# Binding a greasy chain end ringed by positive charge

## The site and the starting binder

The target is a bacterial DUF4065 domain-containing protein, and the binder is a 91-residue minibinder. The site poses a mixed chemical problem. The target's chain ends in a greasy stretch, with Y153, L155 and L156 close to M149 and L150, and the backbone of G154 and L155 offers hydrogen-bonding groups. Around this lie positive side chains: K99, R106, K115, R142 and R146. A binder has to cover oil and answer charge with the same surface.

Target sequence: MENIMQVSAYIYNRYKAEFGQRIDEMKLHKLLYLAQRESFIQNDKPLFNATFYGWKYGPILKEIHGAYQNDSFAAAIPKEIIARLVPIIDKVFSDYAEKSSWSLSRLTHGEISWKNSRVGVPQAANSDNAIKTEDIRQDAIRVRERREMLNQYGLL

Starting binder sequence: MDTSSLSAEGKALVAQHEGVKARVAQTVAEGKMIERRAYSFVFQLIGLNHEMKKHASPEDADTFRKELLDSANEIFTDDDVAEGKRERANQ

Computed backbone of the complex, before any changes:
């Protein structure tokens, strides 16, 4: 498994390089969630060991909030680590990096993982209920099956 | 996509894709998108892809396929509101 701060720094700096602007914090959290899900899609295992929480605007990593406020993403990442991240992060960027934070929020509200963390929580309230890693894996299975179907019928 | 070089059949297929997108948008706006309906719409897009291959150059058919794929991916984004899931939550 990879270090969450190195994964976050890679996404953060790649977004700045590709789009010419600092990534919005909420978008960073969502791209990290989608990277974790993508690791389950491609490799049937998590990318990193960190807990997401089911906030009203989507999955969030508490560790990243402080790093984002302090702009703590400047450290260089070894080339061998980048090489392991590329297959996952390329797919996440290709599919989602251009989407608005609102669009990504709507997407994550459809996830089994986020929905299960919200049971018993009013819609407008934040909650520190943890998102279960197994529920992220179940969402990944659904996405993989849809990709396989689209490929089977010649759309992908 | 630019339709000026498409046959009448190709132009009709582009128009049918616009119709599918409109019905998807209406279904979402009415709160009626569920997994079964999402798949039904995606199979309509698959059908349009198959038909365009009969009526267009390989290049134009591939351009249309990419547009259909974008629509399919948007539809699947909305498909988590299953009719059965809503009924269980309301019990």
């Amino acid at each position: 498994m990879e270090n969450i701060m190195q994964v976050s720094a890679y996404i953060y700096n790649r977004y700045k390089a590709e789009f010419g602007q600092r990534i919005d914090e909420m978008k960073l959290h969502k791209l990290l969630y989608l990277a974790q899900r993508e690791s389950f899609i491609q490799n049937d295992k998590p990318l990193f060991n960190a807990t997401f929480y089911g906030w009203k605007y989507g999955p969030i990593l508490k560790e990243i909030h402080g790093a984002y406020q302090n702009d703590s993403f400047a450290a260089a990442i070894p080339k061998e680590i980048i090489a392991r991240l590329v297959p996952i992060i390329d797919k996440v960027f290709s599919d989602y990096a251009e989407k608005s934070s609102w669009s990504l929020s709507r997407l994550t509200h459809g996830e089994i993982s986020w929905k299960n963390s919200r049971v018993g929580v009013p819609q407008a309230a934040n909650s520190d209920n943890a998102i279960k890693t197994e529920d992220i894996r179940q969402d990944a299975i659904r996405v993989r099956e849809r990709r396989e179907m689209l490929n089977q019928y010649g759309l992908l | 996509m630019d339709t000026s070089s498409l046959s009448a059949e190709g132009k009709a297929l582009v128009a049918q894709h616009e119709g599918v997108k409109a019905r998807v948008a209406q279904t979402v706006a009415e709160g009626k998108m569920i997994e079964r309906r999402a798949y039904s719409f995606v199979f309509q897009l698959i059908g349009l892809n198959h038909e365009m291959k009969k009526h267009a150059s390989p290049e134009d058919a591939d351009t249309f396929r990419k547009e259909l794929l974008d629509s399919a991916n948007e539809i699947f984004t909305d498909d988590d509101v299953a009719e059965g899931k809503r009924e269980r939550a309301n019990q």

The starting binder meets the site with two helices. On helix 2, Y39, F43, I46 and N49 face M149, Y153 and the chain end. On helix 3, R65, L68 and L69 continue over L155 and L156, F76 lies against R146, M149 and L150, and the acids D78, D79 and D80 pair with target arginines. Structures and outcomes alike are computed by a prediction model; none has been confirmed by experiment.

Each mutant below is compared with the baseline, the best design so far.

## Helix 3 over M149 and L155

Is the predicted binding of the binder to the target lower or higher after F76E?

Result: Lower, by a large margin in the prediction; the baseline stays. In the baseline, binder F76 packs against target R146, M149 and L150. E76 only grazes L107, and the whole binder shifts its pose. F43 and V42 pick up M149, and H50 hydrogen-bonds to the backbone of Y153, yet these gains do not compensate. A likely reason is that a charged acid is a poor replacement for a greasy ring beside M149 and L150.

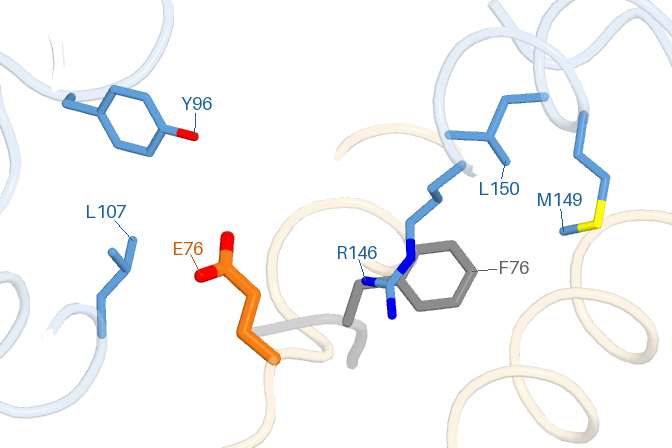
Close-up of F76E, with the old side chain in gray, the new one in orange and target residues Y96, L107, R146, M149 and L150 in blue. The close-ups each come from a single predicted structure, whose polar contacts are dashed; the text goes by what most predictions agree on, which may be fewer bonds.

Does S7P/L68A/I75T weaken or strengthen the binder's predicted grip on the target?

Result: It strengthens it greatly, and all three mutations carry forward into the new baseline. Binder L68 packs on target L155, while A68 merely grazes it. Positions 7 and 75 have no steady target contact before or after. Elsewhere, binder D70 gains a salt bridge with target K99. That pairing of opposite charges may help, but the mutations come together, so none can be given the credit.

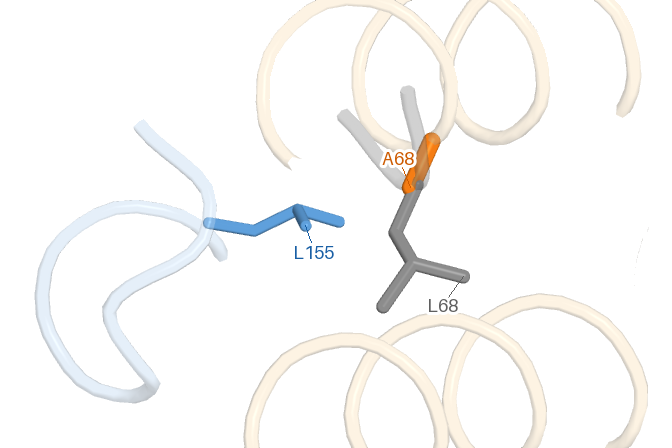
Close-up of L68A beside target residue L155.

Is the Y39I/I46V/F76E mutant a predicted improvement over the baseline?

Result: No, it is predicted to be a large step backward, and the baseline stays. Y39 packs on target M149, but I39 has no steady contact. V46 keeps I46's packing on Y153 and L155. E76 trades R146 and M149 for a salt bridge with target R37, a hydrogen bond to Y96 and packing on Y96 and L107. The pose shifts again, and D70 loses K99 while D80 loses G110 and its backbone hydrogen bond to K115. Losing two aromatic side chains from the M149 surface is a plausible cause, though the three mutations cannot be separated.

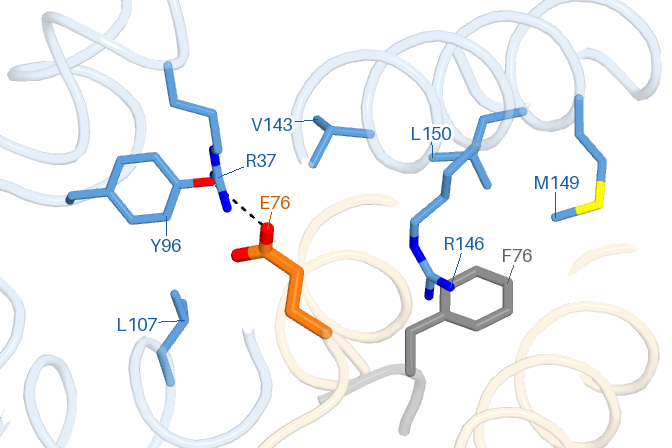
Close-up of F76E in the Y39I/I46V/F76E mutant, with target residues R37, Y96, L107, V143, R146, M149 and L150.

## Around the chain end

With respect to the target, is the A68R/L69M/A72L mutant predicted to bind more tightly than the baseline?

Result: No; predicted binding is far weaker, and the baseline stays. Binder L69 packs on target L155 and L156, while A68 and A72 lie lightly against the same greasy region. The model cannot place this mutant reliably, so its new contacts are unknown. The long, charged R68 beside L155 is one plausible cost, but the prediction does not isolate it.

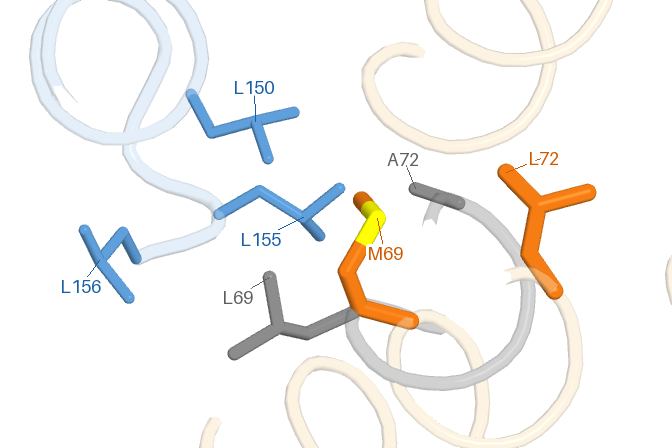
Close-up of L69M and A72L, with the mutant laid onto the earlier design's pose and target residues L150, L155 and L156 drawn.

Is predicted binding lower or higher after K53L?

Result: Much lower, and the baseline stays. K53 sits toward the end of helix 2 and only brushes target G154. With L53, the model finds no dependable placement for the binder. So light a contact does not explain so large a predicted loss. The mutation does remove a positive charge and add a greasy side chain, but whether either matters here is open.

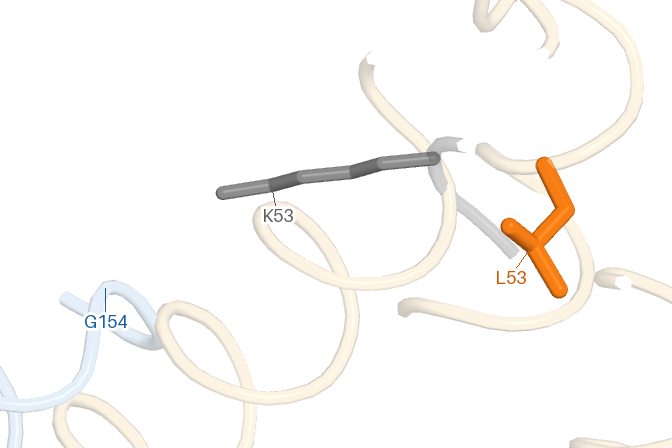
Close-up of K53L, with the mutant laid onto the earlier design's pose and target residue G154 drawn.

Does R65F weaken or strengthen the predicted grip on the target?

Result: It weakens it greatly, and the baseline stays. The side chain of binder R65 does two jobs at target L155: it hydrogen-bonds to the backbone and packs against the residue. F65 could offer greasy contact, but its side chain cannot form that hydrogen bond, which probably contributes to the loss. The mutant's pose is too uncertain to show what F65 touches.

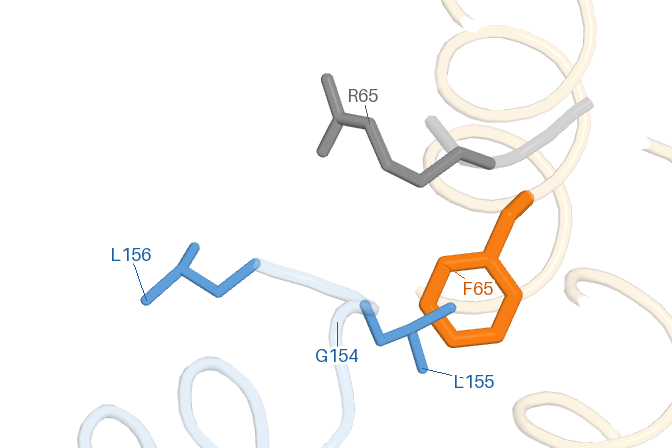
Close-up of R65F, with the mutant laid onto the earlier design's pose and target residues G154, L155 and L156 drawn.

Is the K53T/L69H/V81Y mutant a predicted improvement over the baseline?

Result: No, it is a large predicted step backward, and the baseline stays. L69 covers target L155 and L156; K53 grazes G154, and V81 grazes R106, H109 and G110. No trustworthy pose emerges for the mutant. Placing the more polar H69 against two leucines is a reasonable suspect, but the other two mutations may share the blame.

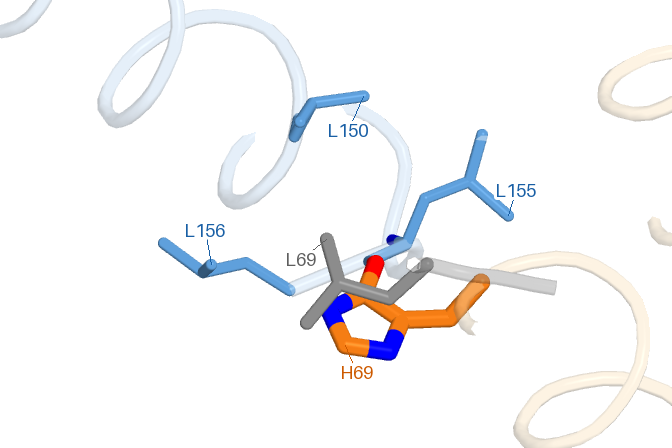
Close-up of L69H beside target residues L150, L155 and L156.

Is the I46L mutant predicted to bind the target more tightly than the baseline?

Result: No; predicted binding is far weaker, and the baseline stays. Binder I46 packs on target Y153 and L155. Leucine has the same size and greasy character, so polarity cannot be the reason. The different branching of the side chain may matter, but with no settled pose for L46, the contacts leave the result unexplained.

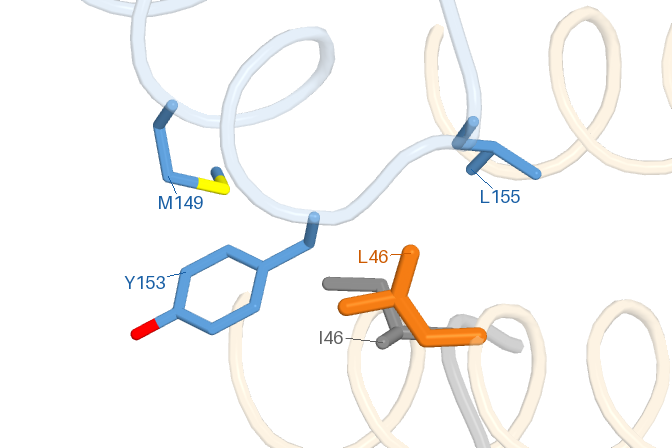
Close-up of I46L beside target residues M149, Y153 and L155.

## The charged end of helix 3 and the Y153 contact

Is predicted binding lower or higher after D79H?

Result: Higher, a plain predicted gain, and D79H joins the baseline. D79 has no steady target contact in the current baseline, and H79 just touches target R146. The clearer change is nearby, where binder E83 gains a salt bridge with target K115. This acid-base pair may account for some of the improvement, since H79 itself does little at the surface.

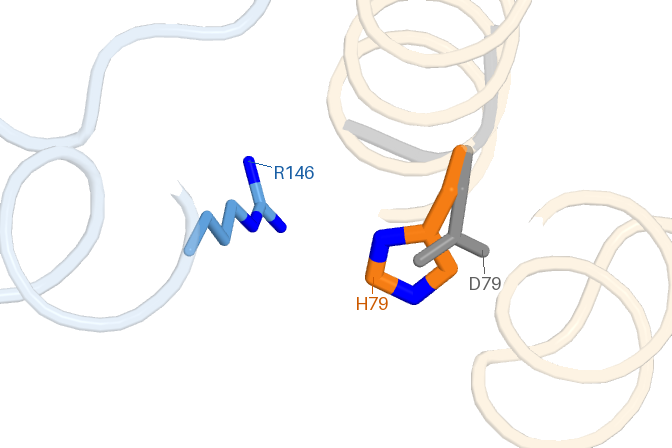
Close-up of D79H beside target residue R146.

Does F43E/K53Y/E87W weaken or strengthen the predicted grip on the target?

Result: It weakens it greatly, and the baseline stays. Binder F43 packs on target Y153, K53 grazes G154 and E87 grazes K115. The mutant has no reliable modelled position. Exchanging a greasy ring for an acid at Y153 is a plausible source of loss, although W87 also removes a negative charge near K115 and the effects cannot be divided.

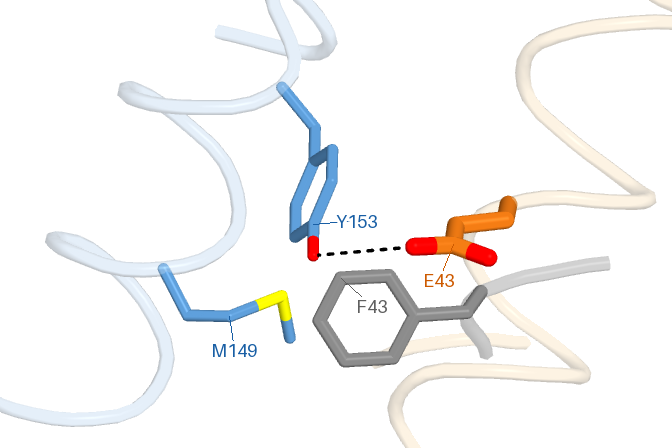
Close-up of F43E beside target residues M149 and Y153.

Is the F43L/A72R/V81T mutant a predicted improvement over the baseline?

Result: No, it is a large predicted step backward, and the baseline stays. F43 packs on target Y153, V81 on H109, and A72 lies lightly against L150 and L155. The model gives no firm pose for the replacements. L43 stays greasy but loses the aromatic ring, while R72 brings charge toward leucines; either could hurt, and neither is isolated.

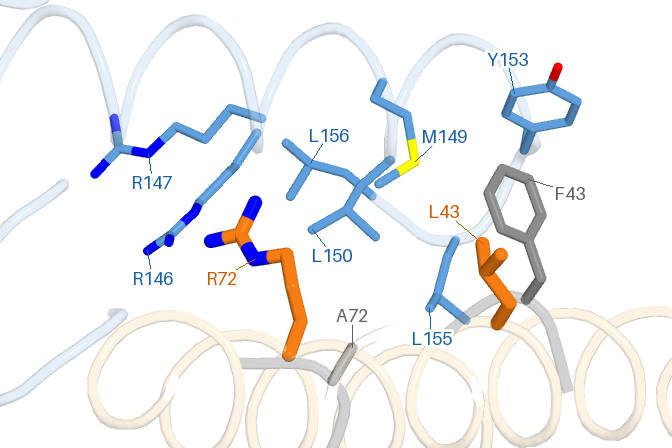
Close-up of F43L and A72R, with the mutant laid onto the earlier design's pose and target residues R146, R147, M149, L150, Y153, L155 and L156 drawn.

## Position 76 and the positive rim

Is the F76I mutant predicted to bind the target more tightly than the baseline?

Result: No, predicted binding is essentially unchanged, and the baseline stays. F76 packs on target R146 and M149; I76 keeps only R146. T77 also loses its packing on L107, and D80 its salt bridge with R146. Keeping a greasy side chain at position 76 may be enough to offset these losses.

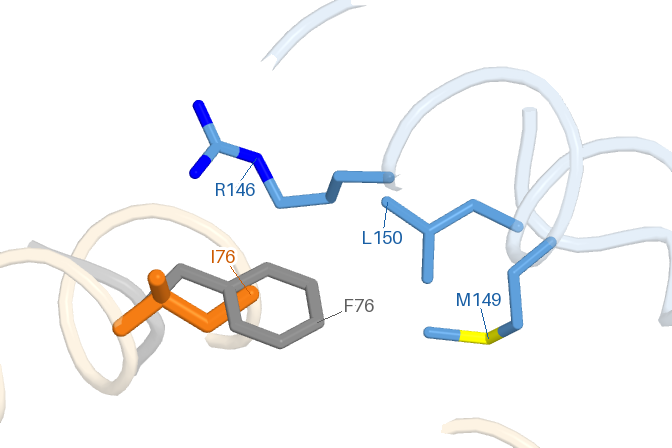
Close-up of F76I beside target residues R146, M149 and L150.

Is predicted binding lower or higher after E87D?

Result: Neither; it is essentially the same, and the baseline stays. E87 only brushes target K115, and the shorter D87 has no steady contact. Both are acids, so the charge is preserved, and there was little contact to lose.

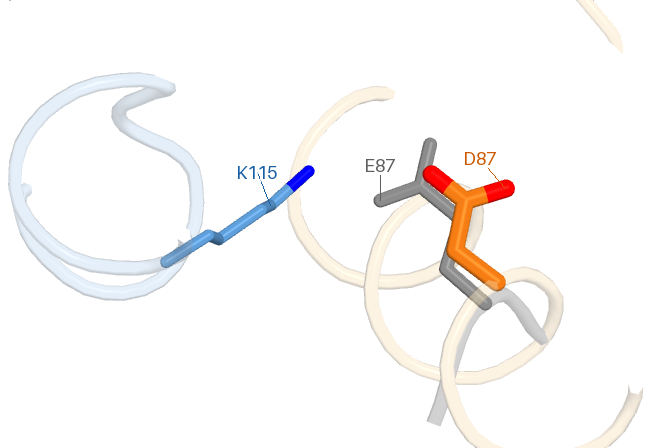
Close-up of E87D beside target residue K115.

Does F43L/T77Y/D78W weaken or strengthen the predicted grip on the target?

Result: It weakens it, a plain predicted loss, and the baseline stays. Y77 keeps L107, adds packing on K99 and hydrogen-bonds to S103. Against that, L43 loses F43's packing on Y153, W78 loses D78's salt bridge with R106, and D70 loses K99. The missing charge pairs may outweigh what Y77 gains, though the combination hides each share.

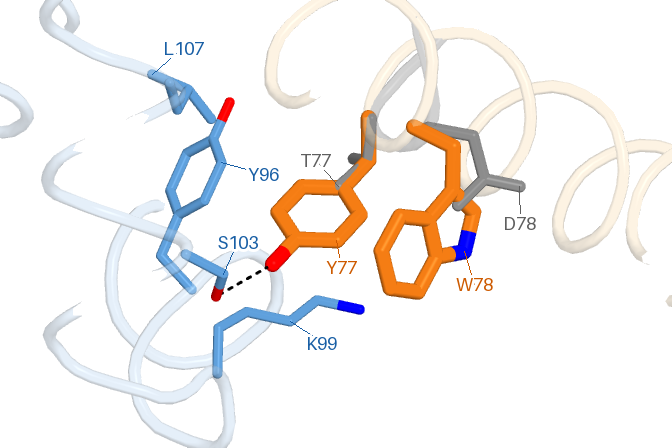
Close-up of T77Y and D78W, with the old binder laid onto the new pose and target residues Y96, K99, S103 and L107 drawn.

## The G154 backbone

Is the N49I mutant a predicted improvement over the baseline?

Result: No, it is a predicted step backward, and the baseline stays. The side chain of binder N49 hydrogen-bonds to the backbone of target G154 and packs on L155. I49 keeps the packing but cannot make the hydrogen bond, a likely reason for the loss. New greasy contacts from F43 to M149, and from I46 and L69 to L150, do not make up for it.

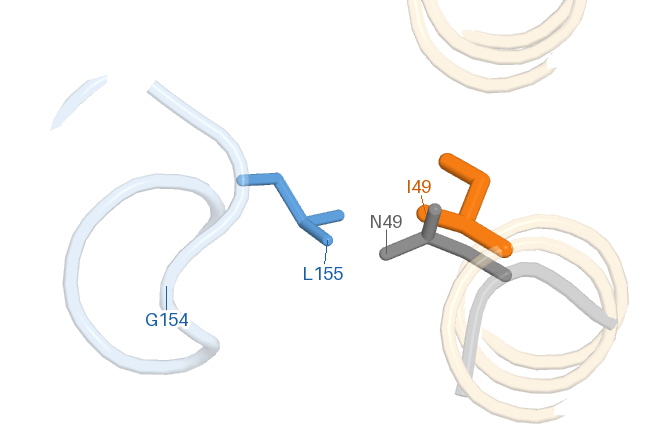
Close-up of N49I beside target residues G154 and L155.

## Helix 3 from M149 to K115

Is the F76M mutant predicted to bind the target more tightly than the baseline?

Result: No, predicted binding is essentially unchanged, and the baseline stays. M76 keeps F76's packing on target R146 but not on M149, and E83 loses its salt bridge with K115. As with I76, a greasy replacement appears to be tolerated.

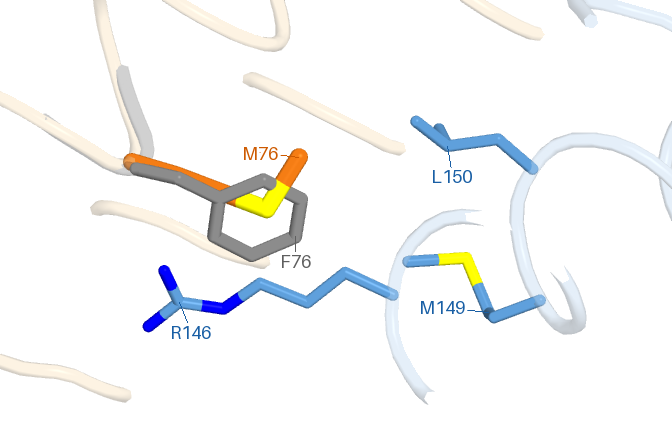
Close-up of F76M beside target residues R146, M149 and L150.

Is predicted binding lower or higher after F76V/T77K/E83K?

Result: Much lower, and the baseline stays. V76 still packs on target R146. K77 still packs on L107 but now sits near R106, positive against positive, and K83 loses E83's salt bridge with K115. Binder E74 switches its salt bridge from K99 to R106. Adding positive charge to an already positive rim is the likeliest problem, though V76 is not tested alone.

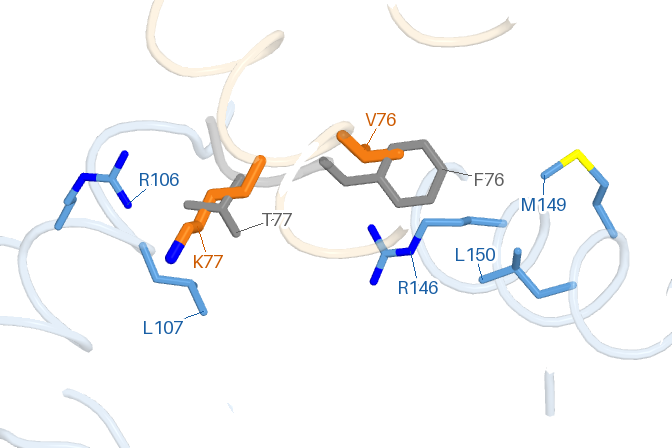
Close-up of T77K and F76V beside target residues R106, L107, R146, M149 and L150.

Does R65V/D80Y/E83D weaken or strengthen the predicted grip on the target?

Result: It weakens it greatly, and the baseline stays. R65 hydrogen-bonds to the backbone of target L155; D80 forms salt bridges with R142 and R146, and E83 pairs with K115. The mutant cannot be placed with confidence. V65 cannot replace the side-chain hydrogen bond and Y80 lacks the acid's charge, so both are plausible causes, while D83 at least remains acidic.

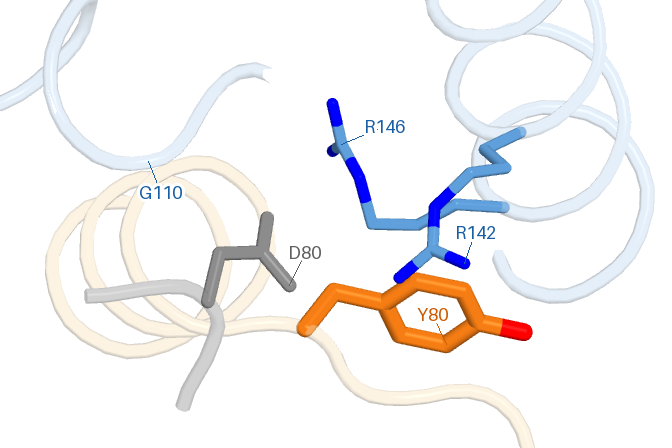
Close-up of D80Y beside target residues G110, R142 and R146.

## What this target wants from a binder

The best design overall is the baseline left after the last mutant: the starting binder with S7P/L68A/I75T and D79H. Its predicted binding is far better than the start's.

Final binder sequence: MDTSSLPAEGKALVAQHEGVKARVAQTVAEGKMIERRAYSFVFQLIGLNHEMKKHASPEDADTFRKEALDSANETFTDHDVAEGKRERANQ

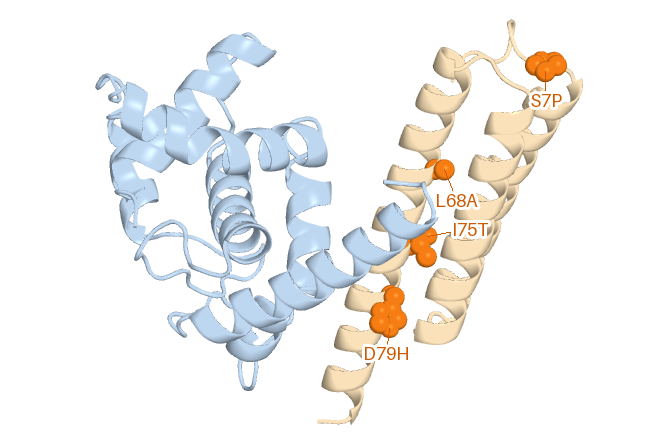
The whole final complex, with the target in pale blue, the binder in pale orange and the side chains that differ from the start as orange spheres.

At the chain end, the predictions favor keeping N49 and R65, whose side chains hydrogen-bond to the backbone of G154 and L155; greasy replacements tested alone lose ground at both. They also favor isoleucine at 46, where even leucine fares far worse. L69 and F43 cover L155, L156 and Y153, and mutants that change them do worse, but always alongside other mutations.

At position 76, the predictions favor a greasy side chain: phenylalanine, isoleucine and methionine are about equal, while glutamate is to be avoided. Valine remains unresolved.

Facing the positive rim, they favor acids at 70, 74, 78, 80 and 83, which pair with K99, R106, K115, R142 and R146. Added positive charge there looks risky, though it is tested only in combination. Not every acid is essential, since D79H accompanies a gain. K53 is best left alone, for reasons the contacts do not reveal.